# Mutating a nanobody against a Paracoccus SH3 domain-containing protein

The target is an SH3 domain-containing protein from Paracoccus.

Target sequence: MRSPFAALLALTVATGCAVGSGAVAQGAGPDDLLKLRKGPGLEHDVIIGLPDGTRLTRQNCVPNNGRVWCRVFLTDRPSVSGYASAEYLAHR

Starting nanobody sequence: DVQLVESGGGLVQPGGSLRLSCAASGDTSSINLMGWYRQAPGKQRELVATINSGGNPYYADSVKGRFTISRDNAKNTVYLQMNSLRPEDTAVYYCNALVRRGPRRWKDYWGQGTLVTVSS

A model of the two together, with the target as the first chain:
């Protein structure tokens, strides 16, 4: 009759969210901060303000409203992730 | 339209403690995020700690476990309790407030800074 015990198993797929290229926050200037946001665009809430020199890992990028927004995470704390405008992300 | 005044800096020995305060005045109903940044001579400004309007803090790795940020929403004031201070904590500490002015308009405000010197 039926049923193999192919129960399924719990397939735990490790997420590869740590994959990306090295970047650094640059060009925000001394009186501004690179905003890490909950989504790709100025209309999305800010999670944190990052000063120039902050080390980031850049993942996929998407266009929105004439700008490019890249998903990033803090290299030193990958659990902190969000979107940043690509114009302020320099390759490191 | 938002003014930030820091206080509490000074000279302290290694292992000591200081408490910084930042009082916000003006149009404070629109403040979404506050935090502390620091700048040592010849270095770029770096993040120390932030706290959002819901009271959720973030700490740089270099200060986590030694510094505590807290917020008194009734006074629009944030505090930075700095314990176990080290010489590398020496810097001017700046308060920042992030204000949302419209659906897509955000502005940072900065205090004038307060000097913290950790030296024997």
């Amino acid at each position: 009759m039926r049923s193999p015990f192919a129960a399924l198993l719990a397939l735990t797929v490790a997420t590869g969210c740590a994959v990306g290229s090295g970047a650094v926050a640059q060009g925000a200037g001394p009186d501004d901060l690179l905003k890490l946001r909950k989504g790709p665009g100025l209309e999305h809430d800010v999670i944190i303000g990052l000063p120039d020199g902050t080390r980031l890992t850049r993942q996929n990028c998407v266009p929105n409203n004439g700008r490019v927004w890249c998903r990033v995470f803090l290299t030193d704390r990958p659990s902190v992730s969000g979107y940043a405008s690509a114009e302020y992300l320099a390759h490191r | 339209d938002v003014q930030l005044v820091e206080s509490g800096g000074g000279l302290v020995q290694p292992g000591g403690s200081l408490r910084l305060s930042c009082a916000a005045s003006g149009d404070t109903s629109s403040i979404n995020l506050m935090g502390w940044y620091r700048q040592a001579p010849g270095k770029q400004r770096e993040l120390v700690a932030t706290i959002n309007s819901g009271g959720n803090p973030y700490y740089a790795d270099s200060v986590k476990g030694r510094f505590t940020i807290s917020r008194d929403n009734a006074k629009n004031t944030v505090y930075l309790q700095m314990n176990s201070l080290r010489p590398e904590d020496t810097a001017v500490y700046y308060c920042n407030a992030l204000v949302r002015r419209g659906p897509r308009r955000w502005k940072d405000y900065w205090g004038q800074g307060t000097l913290v010197t950790v030296s024997s």

All structures and binding outcomes here are computed rather than measured.

## R104E

Arg104, in the binder's CDR3 loop, rests against target Leu42 and Glu43. Swap in R104E and the binder is predicted to bind about as well as the starting design, which remains the running best until a variant beats it. Glutamate keeps both contacts despite sharing Glu43's charge, suggesting that charge matters little here.

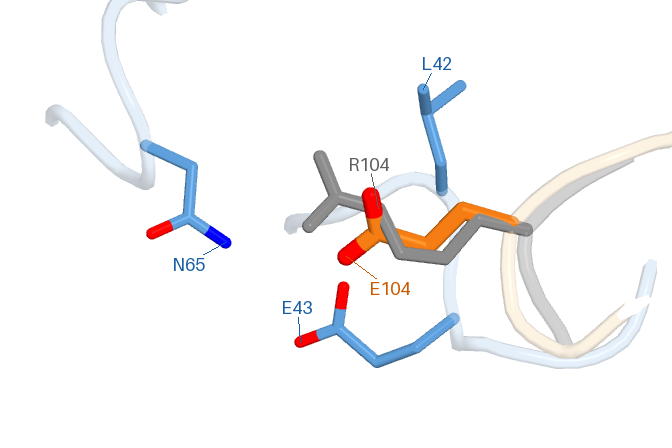
R104E beside target Leu42 and Glu43, with the old side chain gray, the new one orange and target residues blue. Only one of the repeated predictions is pictured each time, with dashes for its possible hydrogen bonds; the text counts only contacts that most of the models share.

## L33F

The binder's Leu33, in CDR1, touches Ile48 on a target strand. The sequence containing L33F is predicted to bind far more loosely. No reliable pose emerges, so contacts cannot explain the loss, though the rigid ring may be too bulky.

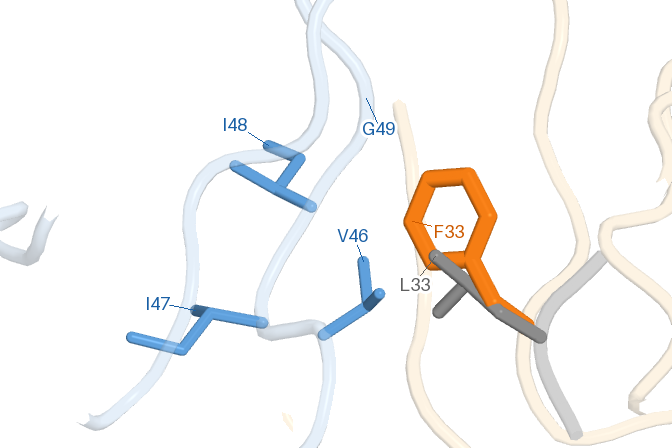
L33F beside target Val46, Ile47, Ile48 and Gly49.

## L98M

Leu98 of CDR3 lies against target Lys35 and Val46. Applied to this binder, L98M is predicted to be detrimental to binding. Methionine keeps both contacts and adds target Leu33, while binder Arg45 gains a salt bridge to target Asp31. These gains leave the loss unexplained; perhaps branched leucine fits more snugly.

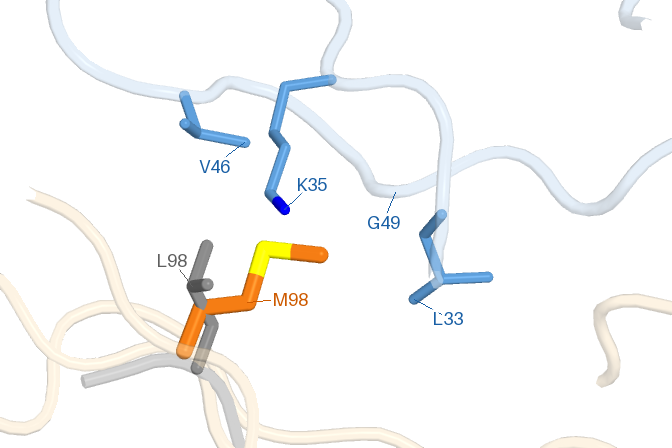
L98M among target Leu33, Lys35 and Val46.

## L33H

L33H puts histidine in place of the CDR1 leucine that meets target Ile48. Set against the running best, this variant is expected to bind more weakly. Histidine contacts target Val46 and hydrogen-bonds to the Ile47 backbone, but leaves Ile48. Like phenylalanine, it may suit this hydrophobic patch less well than an aliphatic side chain does.

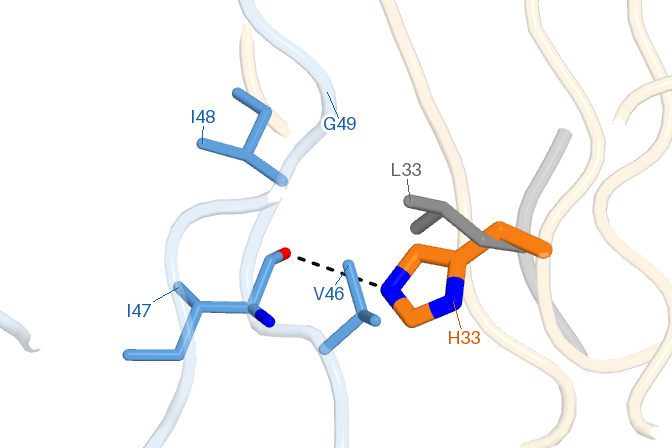
L33H beside target Val46, Ile47 and Ile48.

## D108L

Asp108 of CDR3 forms a salt bridge with target Lys35 but sits near the similarly charged Asp32. Swap in D108L and predicted binding ends up about the same. Leucine nestles against target Asp32 and Leu33, so new packing and relief from repulsion may offset the lost bridge.

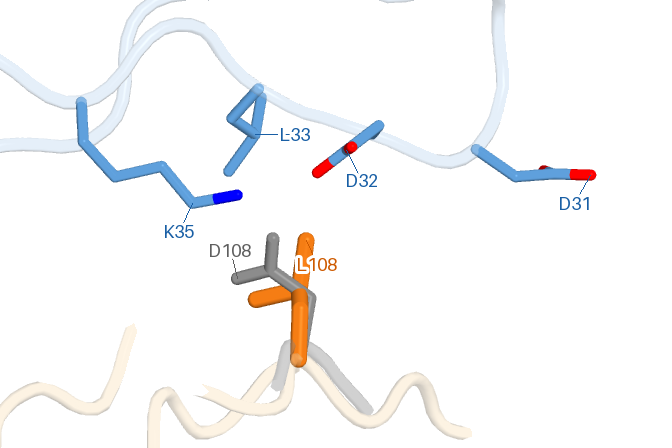
D108L near target Asp32, Leu33 and Lys35.

## R100G

Arg100 of CDR3 makes a salt bridge to target Asp45 and a hydrogen bond to the Glu43 backbone. The sequence containing R100G is modelled as binding far more loosely. Its pose is uncertain, but glycine lacks the side chain for these interactions and may also loosen the loop.

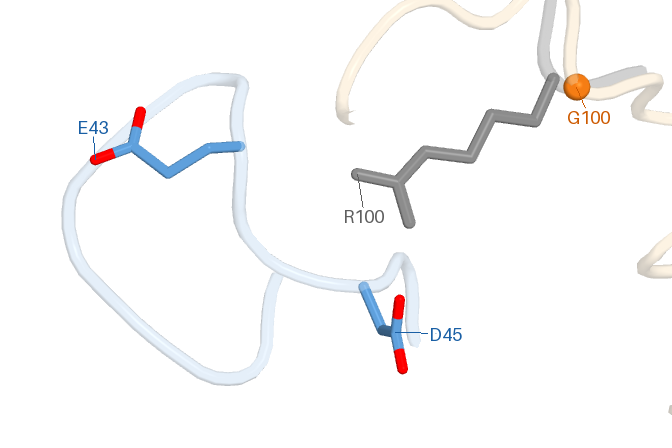
R100G laid onto the earlier design's pose, near target Glu43 and Asp45.

## R104G

R104G removes the CDR3 side chain that lies on target Leu42 and Glu43. Applied to this binder, it is predicted to be strongly detrimental. Glycine only grazes Leu42. Since glutamate is tolerated, the likely cause is lost packing or added loop flexibility rather than lost positive charge.

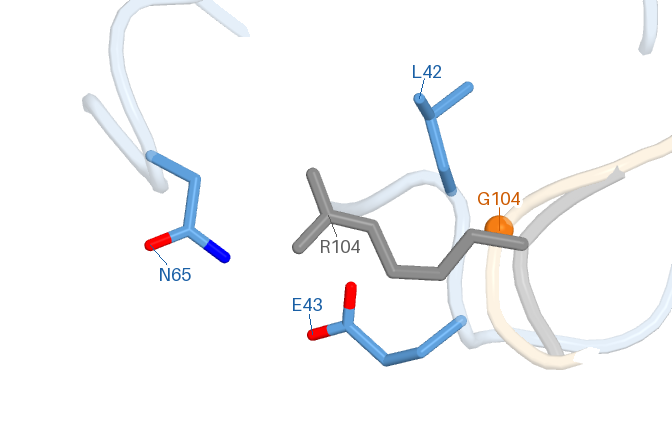
R104G near target Leu42 and Glu43.

## L98Q

L98Q places a polar amide where the CDR3 leucine meets target Lys35 and Val46. Compared with the running best, the variant is predicted to bind far more weakly. Glutamine merely brushes target Leu33, Lys35, Val46, Ile48 and Gly49. This largely nonpolar surface probably offers little in return for the water an amide must shed.

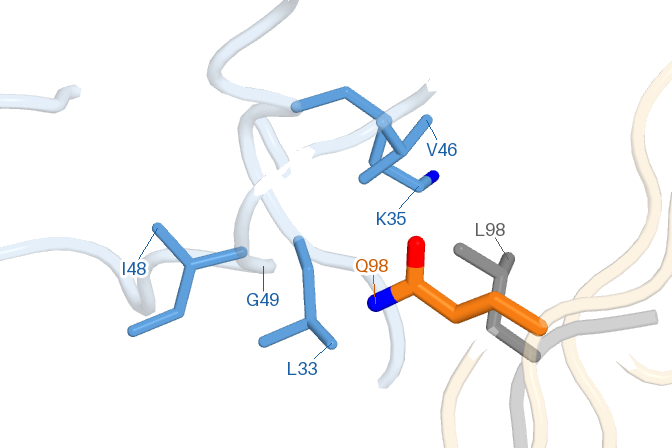
L98Q among target Leu33, Lys35, Val46, Ile48 and Gly49.

## Y58I

Tyr58 of CDR2 leans on target Ile48 and Arg77. Swap in Y58I and the result is a stronger predicted binder. Isoleucine keeps Ile48 and trades Arg77 for target Val80, while binder Thr50 also reaches Ile48. The smaller, branched side chain plausibly allows a closer hydrophobic fit. Y58I is carried forward as the running best.

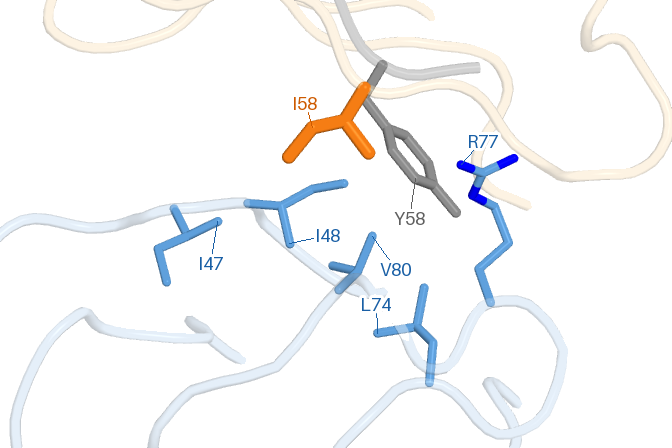
Y58I near target Ile48, Arg77 and Val80.

## R104E on the Y58I background

With Ile58 in place, R104E again reverses the charge of the CDR3 residue touching target Leu42 and Glu43. The sequence containing it is predicted to bind with essentially unchanged tightness. Both contacts persist, and the nearby negative charge again appears to cost little.

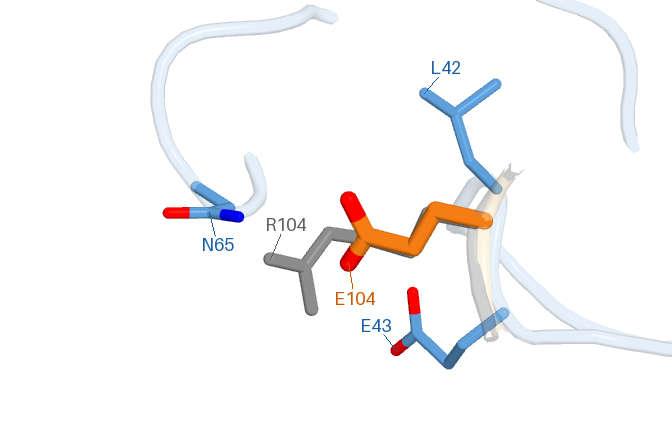
R104E beside target Leu42, Glu43 and Asn65.

## R104Y

R104Y presents an aromatic ring to target Leu42 and Glu43 in place of the same arginine. Applied to this binder, it is predicted to be neutral. Tyrosine retains both contacts, supporting the idea that quite different side chains serve if they reach this loop.

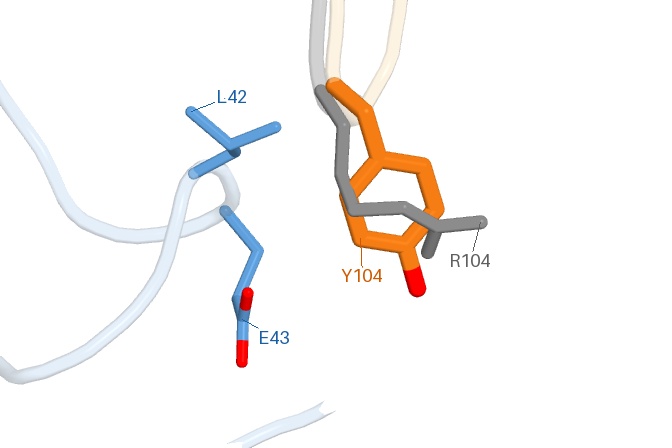
R104Y beside target Leu42 and Glu43.

## D108N

D108N neutralizes the CDR3 aspartate that pairs with target Lys35 and sits near Asp32. Versus the running best, the variant is predicted to bind tighter. Asparagine gives up the salt bridge but hydrogen-bonds to Asp32, probably turning a repulsion into an attraction. Elsewhere, binder Leu33 shifts from target Ile48 to Val46, and binder Trp106 loses its hydrogen bond to the target Leu42 backbone. The running best becomes Y58I+D108N.

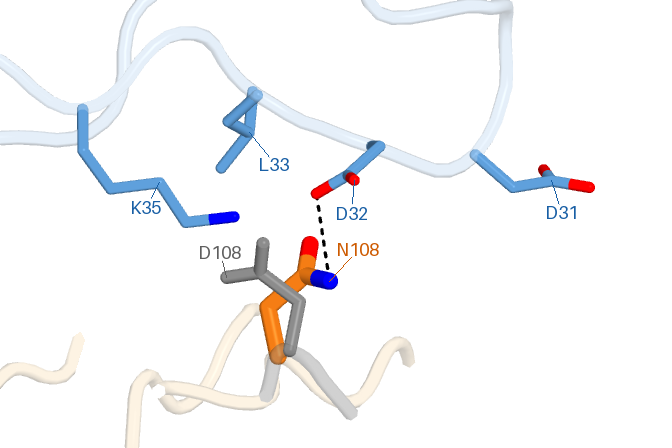
D108N near target Asp32 and Lys35.

## I58L

Ile58 of CDR2 contacts target Ile48 and Val80. Swap in I58L and the binder ends up weaker in the prediction. Leucine touches the same residues, so the contacts offer no explanation. Branching nearer the backbone may give isoleucine the better shape.

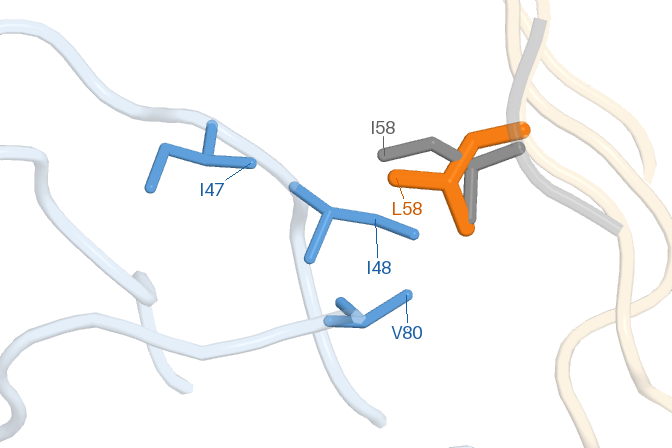
I58L beside target Ile48 and Val80.

## N56S

Asn56 of CDR2 makes no consistent contact with the target. The sequence containing N56S is expected to bind about as tightly as the running best. Serine also stays unengaged, which probably explains the tolerance. Binder Asn108 gains contact with target Leu33, while binder Tyr37 loses its packing against target Gly49.

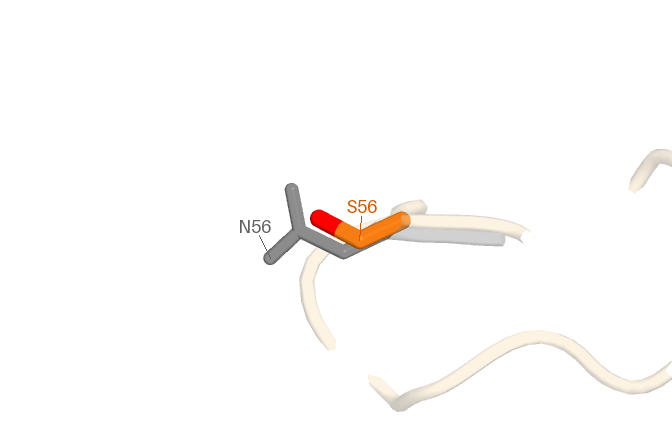
N56S, with no target residue close enough to draw.

## N108L

N108L replaces the CDR3 amide that hydrogen-bonds to target Asp32. Applied to this binder, it is predicted to be detrimental. Leucine lies against target Asp32 and Leu33, binder Leu33 returns from target Val46 to Ile48, and binder Trp106 regains its bond to target Leu42. Leucine thus matches aspartate but trails asparagine, suggesting that the bond to Asp32 is worth more than packing alone.

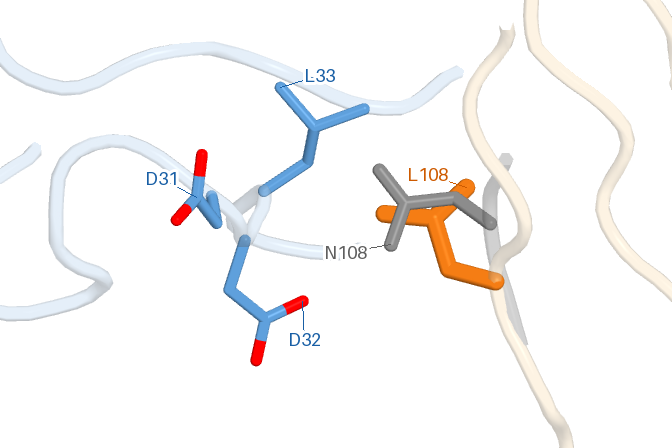
N108L near target Asp31, Asp32 and Leu33.

## P103L

Pro103 of CDR3 only skims target Leu42 and Glu43. The P103L variant and the running best are predicted to bind about the same. Leucine makes fuller contact with Glu43, but this apparently peripheral packing seems to add little.

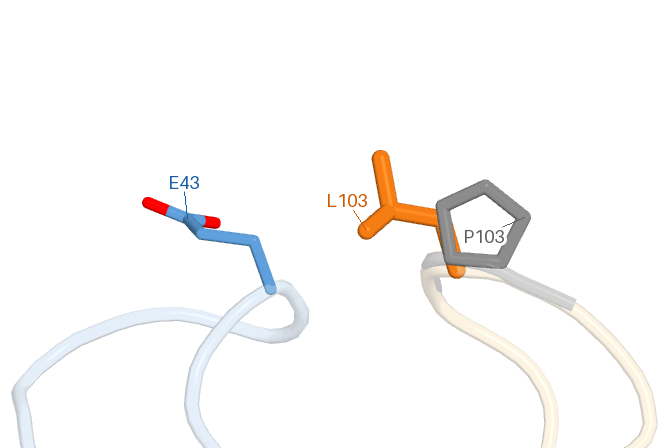
P103L beside target Glu43.

## W106V

Trp106 of CDR3 covers target Asp45 and Val46. Swap in W106V and modelled binding stays much like that of the running best. Valine touches target Lys35 instead, binder Leu33 moves from target Val46 to Ile48, and binder Arg100 loses its bond to the target Glu43 backbone. The rearranged packing may compensate for the missing ring.

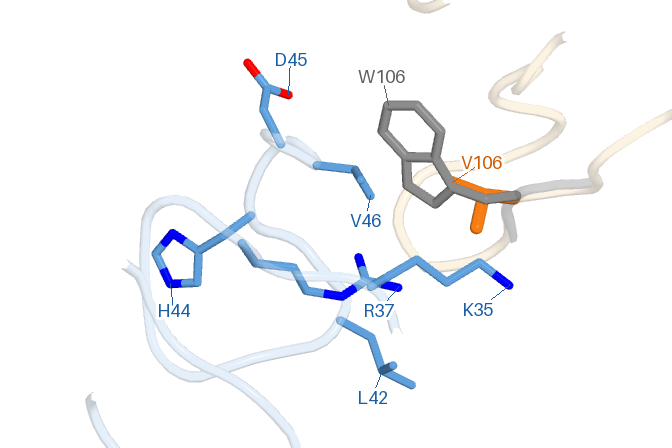
W106V near target Lys35, Asp45 and Val46.

## R100K

Arg100 of CDR3 engages target Asp45 and the Glu43 backbone. The sequence containing R100K is predicted to bind with about the same tightness. Lysine keeps the salt bridge without the hydrogen bond. Given the large loss with glycine, a positive charge reaching Asp45 appears to be what counts.

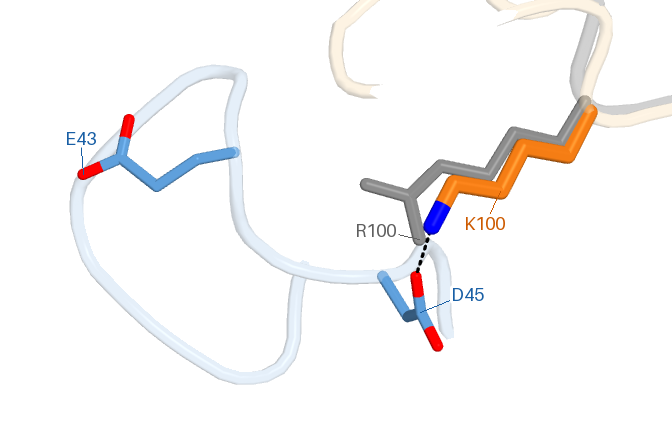
R100K near target Glu43 and Asp45.

## Y58I+D108N

The best design overall carries Y58I+D108N. It is predicted to bind far better than the starting nanobody, and its interface is modelled with confidence.

Final sequence: DVQLVESGGGLVQPGGSLRLSCAASGDTSSINLMGWYRQAPGKQRELVATINSGGNPIYADSVKGRFTISRDNAKNTVYLQMNSLRPEDTAVYYCNALVRRGPRRWKNYWGQGTLVTVSS

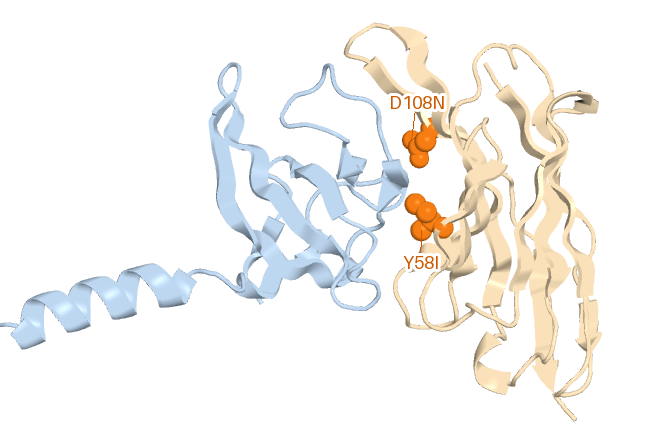
The final complex, with the target pale blue, the binder pale orange, and Ile58 and Asn108 as orange spheres.

## What this target wants from a binder

The predictions favor branched aliphatic side chains against the target's hydrophobic Val46, Ile48 and Val80: leucine at binder positions 33 and 98, and isoleucine at 58. Shape appears important, since even leucine at 58 or methionine at 98 lowers predicted binding.

Along the target's acidic loops, they favor arginine or lysine at binder position 100, facing Asp45, and neutral, hydrogen-bonding asparagine at 108, facing Asp32. Position 104 seems to need only a side chain that reaches target Leu42, while 56, 103 and 106 tolerate the replacements tried. Binder framework residues Tyr37, Leu47 and Trp110 also contact the target, and binder Tyr59, Asp61 and Lys64 meet target Arg77, but their importance is untested.

The predictions argue against rings at binder position 33, a polar amide at 98, and glycine at 100 or 104.